# Fitting an antibody to a YlxR domain-containing protein

How does an antibody grip a surface where charged, polar and oily groups lie side by side? Covering a nonpolar patch is usually rewarding, but covering a charge strips away water that a partner must replace. This is the problem posed by our site on a YlxR domain-containing protein from Chloroflexota.

Target sequence: MLRARDAKKRKLTLKRMSRKNKHIPQRTCIACRQTRDKENLIRLVCSDGGIVEVDPSAKKPGRGAYLCLQKDCWEIGLKGNRLEHALRTKLSIDNRQALIEYSNNLPGGSRI

Starting antibody Fv: VH: QVQLVQSGAEVKKPGSSVKVSCKASGGTFSNYNIHWVRQAPGQGLEWMGEIKLRFGIRDYNQRFKGRVTITADESTSTAYMELSSLRSEDTAVYYCARNELDILSMYLPIWGQGTLVTVSS VL: DIVMTQTPLSLSVTPGQPASISCRSSQSLLDDDGYTYLHWYLQKPGQSPQLLIYEVSNRASGVPDRFSGSGSGTDFTLKISRVEAEDVGVYYCMQITVGSLTFGQGTKLEIK

In silico complex, binder last:
């Protein structure tokens, strides 16, 4: 939408629209690597203070990482360095714990 | 130490099916993404598909459309690839490969030894 | 499908001399997360492929420092600063993006 006022960004947007109807933008989950409509993913961003936090509006500036609204994706995505790699930052123990606590409210379980 | 052990060589007739096994050791099997890659004699590597065990997600190379089935048995830590309606062009070595445990792995550090499948009349 | 094109397809090298292998993709391999999932494998005679380089330039565990990777976008290079007899085999580049995993055709390296 902002790209409509920038000729370079507008050109890229028009290419997307010429292939199919207007749609919600898609993003890829860092855990399962499935591409979904952005509304079906949770954005995480590194704040100015170096803290990784959930970005419900998806409007905060900077590099974002996305996880599905599924607990399994968060369990995998918060292990090791996956989120740190995606955001090019380090997670303190307290930061990681806060994200784990957030994930405890998400639906769990593989359907397969 | 070897972490993926595949089943032995097979000779098959055209029109039949083959099922190759890939037994994993070490780590937590359900966290693996298992890929299948084949190599025809004198040819390069061709990706067939994968299973992301934790998520139950199966993705296949469309080139094999409907002929490849990838499954797994957690109780035996074994993944399987079945290729149906075999043709002579399916003669190849079939490899399984997996990601690194507990990290983002968009690469395949661990490979099985390969399984030769020969399709001839 | 992303086509990966390797050059040369065959290389004959005097021991101790450098070798260089090019891999070119049909489209940019820069992912939305800012990483490039371009990897290099060596298949020694009679063996399974083994990982050499991951994410363009990172050496896998146990890989000698005479191997290096570089590149960006669509153009990537594997270099061997001093070829040794144990380096013989076929070298493959591999890309992985959402919904796509493809290998280059392979480059056979021989000692002359």
């Amino acid at each position: 939408m902002l790209r409509a006022r920038d000729a370079k960004k507008r050109k890229l947007t028009l290419k997307r629209m010429s292939r199919k109807n207007k749609h919600i933008p898609q993003r890829t989950c860092i855990a399962c690597r499935q591409t979904r409509d952005k509304e079906n993913l949770i954005r995480l961003v590194c704040s100015d203070g170096g803290i990784v936090e959930v970005d419900p509006s998806a409007k905060k500036p900077g590099r974002g990482a996305y996880l599905c609204l599924q607990k399994d994706c968060w369990e995998i995505g918060l292990k090791g360095n996956r989120l740190e790699h995606a955001l090019r930052t380090k997670l303190s123990i307290d930061n990681r714990q806060a994200l784990i606590e957030y994930s405890n409210n998400l639906p769990g379980g593989s359907r397969i | 130490q070897v972490q993926l052990v595949q089943s032995g060589a097979e000779v098959k007739k055209p029109g039949s099916s083959v099922k190759v096994s890939c037994k994993a050791s070490g780590g937590t099997f359900s966290n693996y993404n298992i890929h299948w890659v084949r190599q025809a004699p004198g040819q390069g590597l061709e990706w067939m598909g994968e299973i992301k065990l934790r998520f139950g997600i199966r993705d296949y190379n469309q080139r094999f459309k409907g002929r490849v089935t990838i499954t797994a048995d957690e109780s035996t830590s074994t993944a399987y690839m079945e290729l149906s309606s075999l043709r002579s062009e399916d003669t190849a070595v079939y490899y399984c490969a997996r990601n690194e445990l507990d990290i983002l792995s968009m690469y395949l550090p661990i490979w099985g030894q390969g399984t030769l499948v020969t399709v001839s009349s | 499908d992303i086509v990966m094109t390797q050059t040369p397809l065959s290389l004959s090298v005097t021991p101790g001399q450098p070798a260089s292998i090019s891999c070119r993709s049909s489209q940019s391999l820069l992912d939305d997360d800012g990483y490039t999932y371009l990897h290099w494998y060596l298949q020694k005679p009679g063996q399974s492929p083994q990982l050499l380089i991951y994410e363009v330039s990172n050496r896998a565990s146990g890989v000698p420092d005479r191997f290096s990777g570089s590149g960006s976008g669509t153009d990537f290079t594997l270099k061997i600063s001093r070829v040794e007899a144990e380096d013989v085999g076929v070298y493959y580049c591999m890309q992985i993006t959402v919904g796509s995993l493809t290998f280059g055709q392979g480059t056979k390296l021989e000692i002359k």

All structures and changes in binding here are computed rather than measured. Residues are numbered sequentially along each chain, not by an antibody convention. Each variant is compared with the working design, the best one so far.

## Light Val98 to Pro

Q: Does light Val98 to Pro make this binder stickier to the target?

A: Yes, it is predicted to be stickier. Both residues rest against target Thr28 from CDR-L3. Elsewhere, heavy Lys52 gains a hydrogen bond to the backbone of target Cys32, and heavy Arg54 no longer sits near the like charge of target Lys79. Proline restricts the backbone and may settle the fit. The substitution is kept.

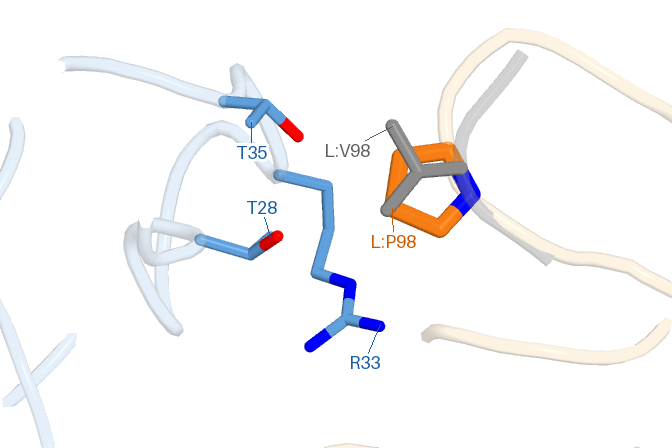
Light Val98 to Pro near target Thr28, Arg33 and Thr35, with the old side chain gray, the new one orange and target residues blue. These views use one predicted model apiece and draw its polar contacts as dashes; the text counts only contacts that most of the models share.

## Light Tyr35 to Arg

Q: Is the light Tyr35 to Arg variant expected to keep, gain or lose binding?

A: It is likely to keep it. Either side chain in CDR-L1 lies against target His85, suggesting that arginine can stand in for the ring. Heavy Arg54 also returns to the vicinity of target Lys79. The working design retains tyrosine.

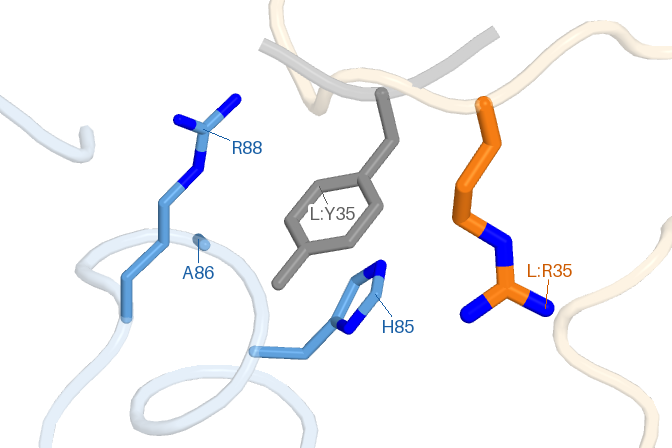
Light Tyr35 to Arg, with target His85, Ala86 and Arg88.

## Heavy Leu104 to Glu

Q: Could you say whether heavy Leu104 to Glu is a favourable change for binding?

A: It is predicted to be unfavourable. This CDR-H3 leucine has no consistent contact in the working design, whereas glutamate leans on target Arg82. That added contact does not explain the loss. Leucine stays.

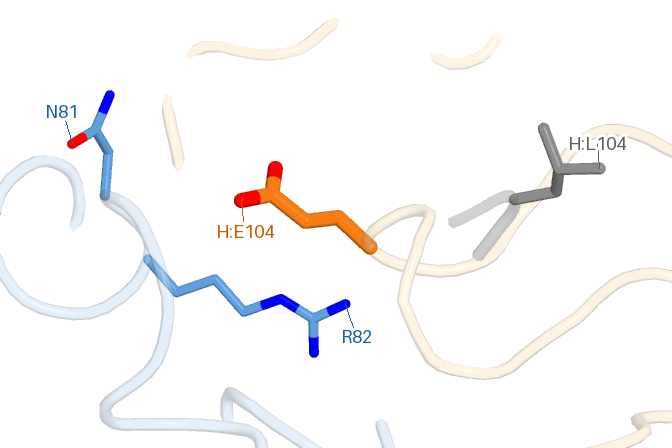
Heavy Leu104 to Glu near target Asn81 and Arg82, with the old binder overlaid on the new pose.

## Heavy Arg54 to Gly

Q: True or false: the heavy Arg54 to Gly variant binds less tightly than the working design.

A: True, far less tightly in the prediction. From CDR-H2, arginine forms salt bridges with Asp72 and Glu75 on a target helix. Glycine has no side chain to offer them, which may be why the binder can no longer be placed reliably. Arginine stays.

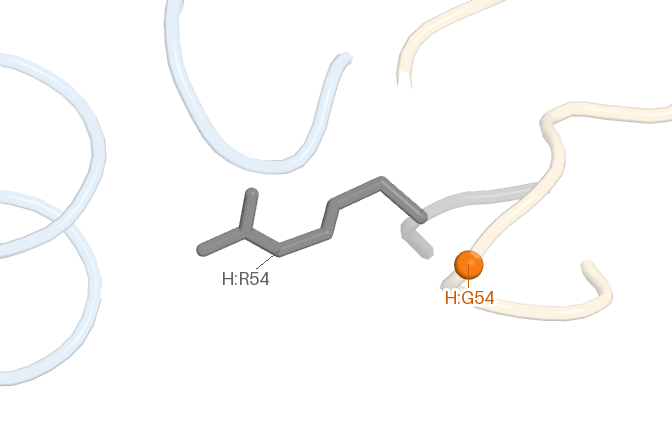
Heavy Arg54 to Gly, with the old binder overlaid on the new pose.

## Heavy Phe55 to Asp

Q: Does heavy Phe55 to Asp make the binder stickier?

A: No, it is modelled as far less sticky. The CDR-H2 phenylalanine nestles among target Ala31, Cys32, Asp72, Cys73 and Ile76; with aspartate, the binding arrangement becomes uncertain. A small acid probably suits neither this largely nonpolar patch nor its one negative charge. Phenylalanine stays.

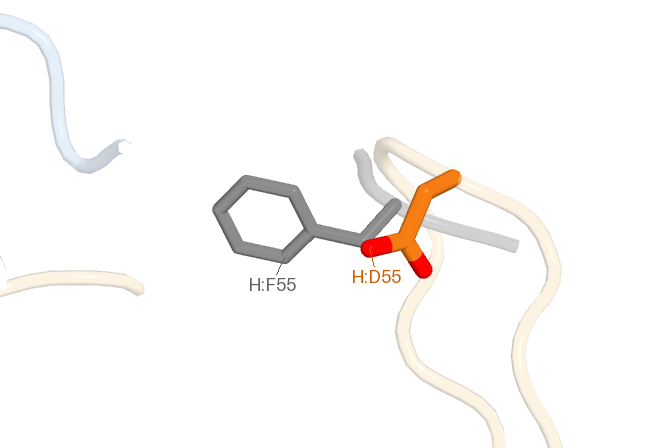
Heavy Phe55 to Asp, with the old binder superimposed on the new pose.

## Heavy Pro109 to Asp

Q: Should we expect heavy Pro109 to Asp to keep, gain or lose binding?

A: It is likely to gain binding. Neither residue holds a lasting contact with the target, so contacts offer no explanation. An effect on the shape of CDR-H3 is one possibility. Aspartate joins the working design.

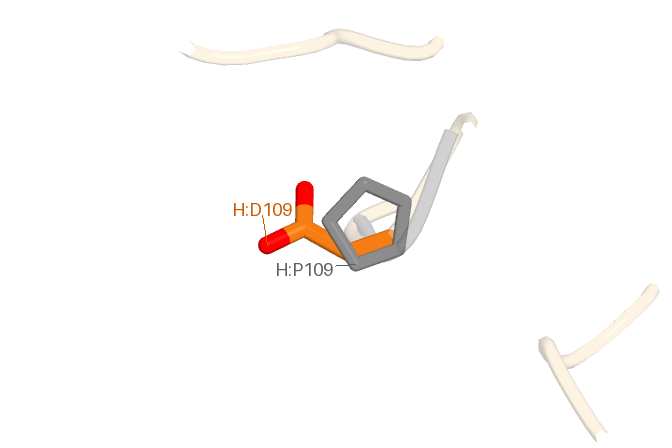
Heavy Pro109 to Asp, with the old binder overlaid on the new pose.

## Heavy Arg54 to Phe

Q: Is heavy Arg54 to Phe a favourable change?

A: No, it is predicted to be strongly unfavourable. The ring meets target Ile76, but the salt bridges to target Asp72 and Glu75 disappear. Heavy Ile51 also loses contact with target Ile112, and heavy Lys52 its hydrogen bond to target Cys32. Nonpolar contact seems a poor exchange for paired charges, and the variant is set aside.

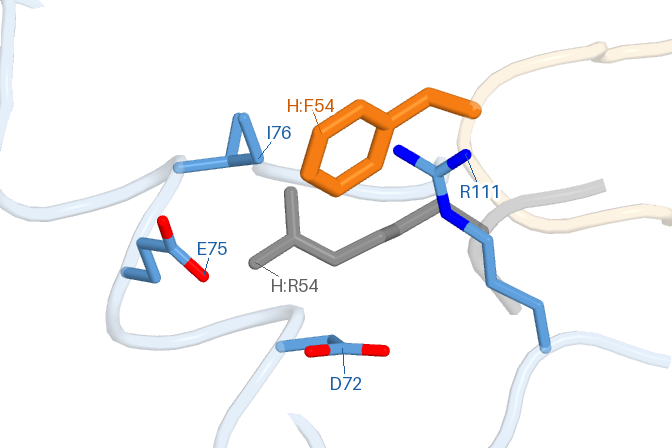
Heavy Arg54 to Phe, with target Asp72, Glu75, Ile76 and Arg111.

## Heavy Gly56 to His and heavy Leu104 to Glu

Q: True or false: combining heavy Gly56 to His with heavy Leu104 to Glu loosens binding.

A: False; the computed binding is tighter. In CDR-H2, glycine only grazes target Ser110, Arg111 and Ile112, and histidine finds no regular partner. Heavy Leu104 by now touches target Arg82, while glutamate lies against both target Asn81 and Arg82 and hydrogen-bonds to their backbone. Heavy Ile51 loses contact with target Ile112.

Backbone NH groups suit a carboxylate, yet this glutamate alone fared worse in an earlier design, so neither substitution can take sole credit. Both are carried forward.

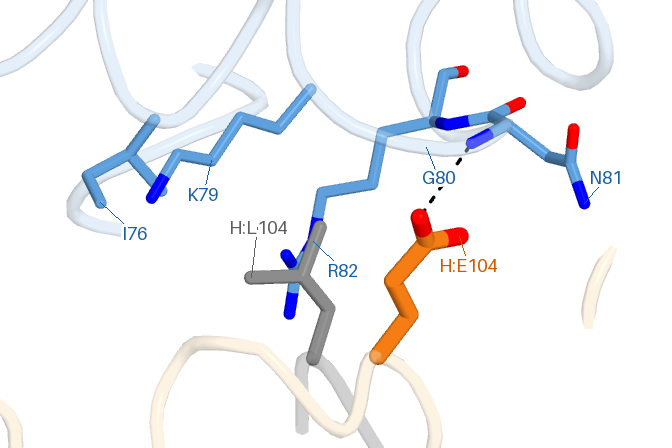
Heavy Leu104 to Glu, with target Ile76, Lys79, Gly80, Asn81 and Arg82.

## Heavy Arg54 to Tyr

Q: Does heavy Arg54 to Tyr make the binder stickier?

A: No, it is predicted to be much less sticky. Tyrosine touches target Asp72 and Ile76 and hydrogen-bonds to target Glu75, but the salt bridges go, as does the bond from heavy Lys52 to target Cys32. Taken with glycine and phenylalanine, this suggests that positive charge matters more here than bulk or a neutral hydrogen bond. Arginine stays.

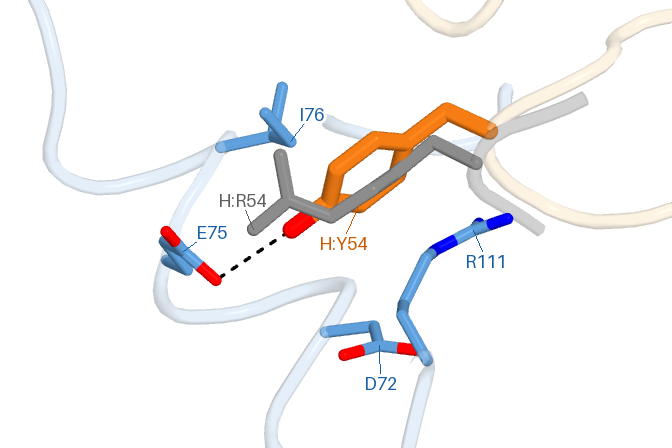
Heavy Arg54 to Tyr, with target Asp72, Glu75, Ile76 and Arg111.

## Light Tyr35 to Arg

Q: In the present working design, is light Tyr35 to Arg expected to keep, gain or lose binding?

A: It is likely to gain binding. Arginine stays against target His85, though without the hydrogen bond that tyrosine now makes there. Nearby, light Asp32 gains a backbone hydrogen bond with target Arg88, and light Asp33 meets target His85. The same substitution was neutral earlier, so its value appears to depend on the surrounding design. It is kept.

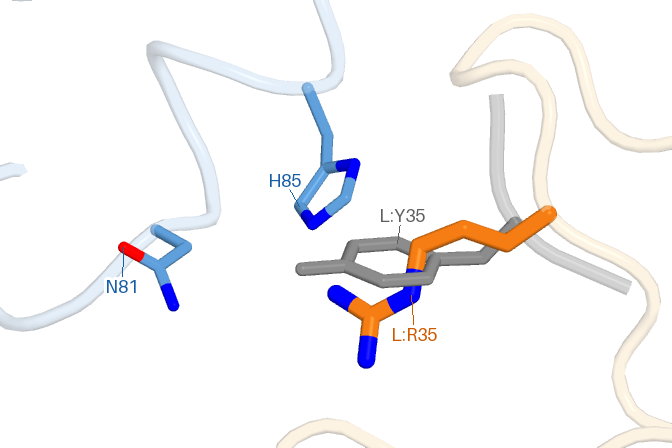
Light Tyr35 to Arg, with target Asn81 and His85.

## Heavy His56 to Gln

Q: Would you call heavy His56 to Gln favourable for binding?

A: It is predicted to be neutral. Histidine just brushes target Ser110 and glutamine target Arg111, so neither seems to contribute much directly. Histidine stays.

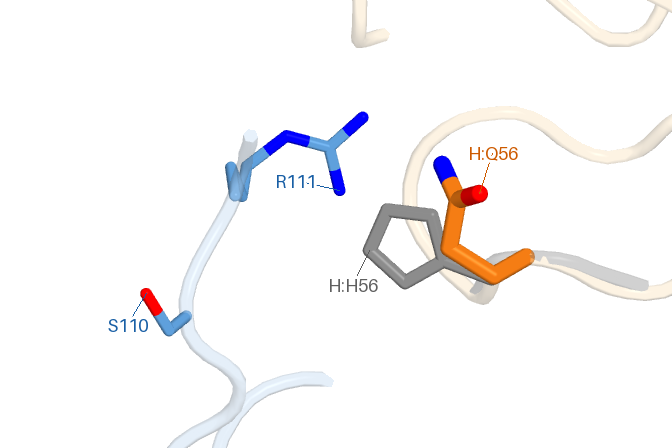
Heavy His56 to Gln, with target Ser110 and Arg111.

## Light Asp33 to Leu

Q: True or false: the light Asp33 to Leu variant binds less tightly than the working design.

A: True, and the predicted loss is large. In CDR-L1, aspartate contacts target His85 and Ala86, while leucine keeps only the alanine. Heavy Glu104 trades its hold on target Asn81 for a hydrogen bond to target His85. Heavy Arg54 loses close packing with target Asp72, although heavy Lys52 gains a hydrogen bond to target Gln34.

An acid may suit this arginine-rich part of the target better than an oily group does. Aspartate stays.

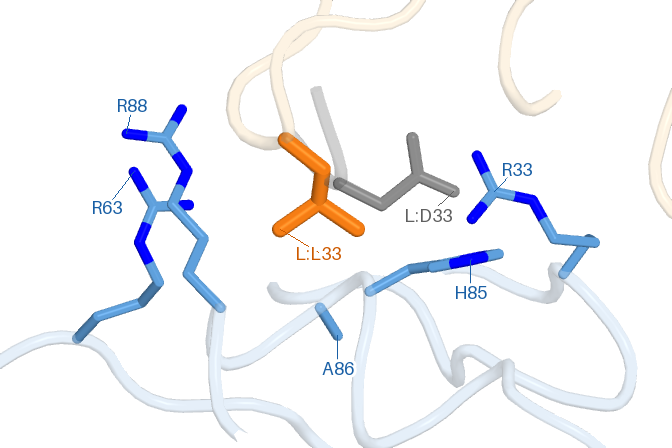
Light Asp33 to Leu, with target Arg33, Arg63, His85, Ala86 and Arg88.

## Heavy Asp59 to Asn

Q: Does heavy Asp59 to Asn make the binder stickier?

A: No, it is modelled as about equally sticky. A glancing CDR-H2 contact with target Gln34 becomes a hydrogen bond, and heavy Lys52 also bonds to that glutamine. Such bonds may merely replace those made with water. The working design is unchanged.

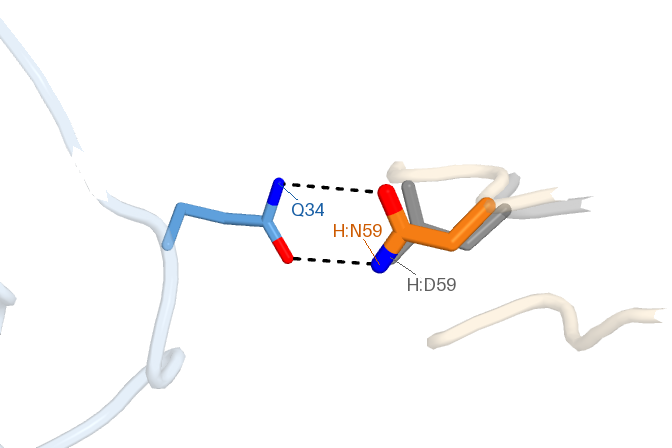
Heavy Asp59 to Asn, with target Gln34.

## Light Gly34 to Trp

Q: Is light Gly34 to Trp expected to keep, gain or lose binding?

A: It is likely to keep it. Glycine scarcely reaches target Arg88, whereas tryptophan lies against target Arg63 and Arg88. In the same loop, however, light Asp32 loses its backbone bond with target Arg88, and light Asp33 its contact with target His85. Gains and losses may cancel. Glycine stays.

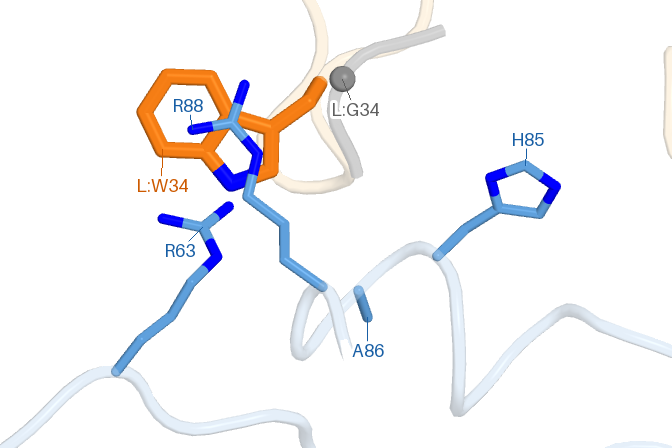
Light Gly34 to Trp, with target Arg63, His85, Ala86 and Arg88.

## The resulting design

The best design overall carries light Val98 to Pro, light Tyr35 to Arg, heavy Gly56 to His, heavy Leu104 to Glu and heavy Pro109 to Asp. It is predicted to bind far better than the start, with a confidently modelled interface.

Final sequence: VH: QVQLVQSGAEVKKPGSSVKVSCKASGGTFSNYNIHWVRQAPGQGLEWMGEIKLRFHIRDYNQRFKGRVTITADESTSTAYMELSSLRSEDTAVYYCARNELDIESMYLDIWGQGTLVTVSS VL: DIVMTQTPLSLSVTPGQPASISCRSSQSLLDDDGRTYLHWYLQKPGQSPQLLIYEVSNRASGVPDRFSGSGSGTDFTLKISRVEAEDVGVYYCMQITPGSLTFGQGTKLEIK

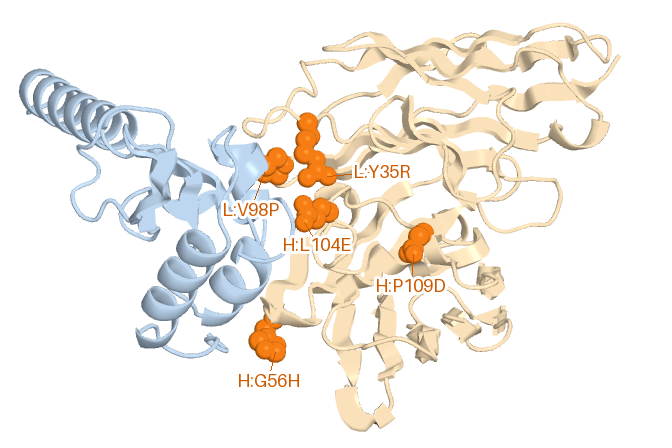
The whole final complex, with the target pale blue, the binder pale orange and side chains that differ from the start as orange spheres.

## What this target wants

The predictions favour a positive arginine at heavy 54, facing target Asp72 and Glu75, and a nonpolar ring at heavy 55 for the patch around target Cys32 and Ile76. In CDR-L1, they favour aspartate at light 33 beside target His85 and Ala86. Light Asp31 also pairs with target Arg33, and heavy Asp102 with target Lys79, although no variant tests these salt bridges.

Around this core, they favour proline at light 98 and aspartate at heavy 109, perhaps for loop shape. Arginine at light 35 depends on context, as does glutamate at heavy 104, which appears in an improvement only alongside heavy His56.

They argue against uncharged residues at heavy 54, an acid at heavy 55 and an oily side chain at light 33. Extra contact at heavy 59 or light 34 brings no predicted gain by itself.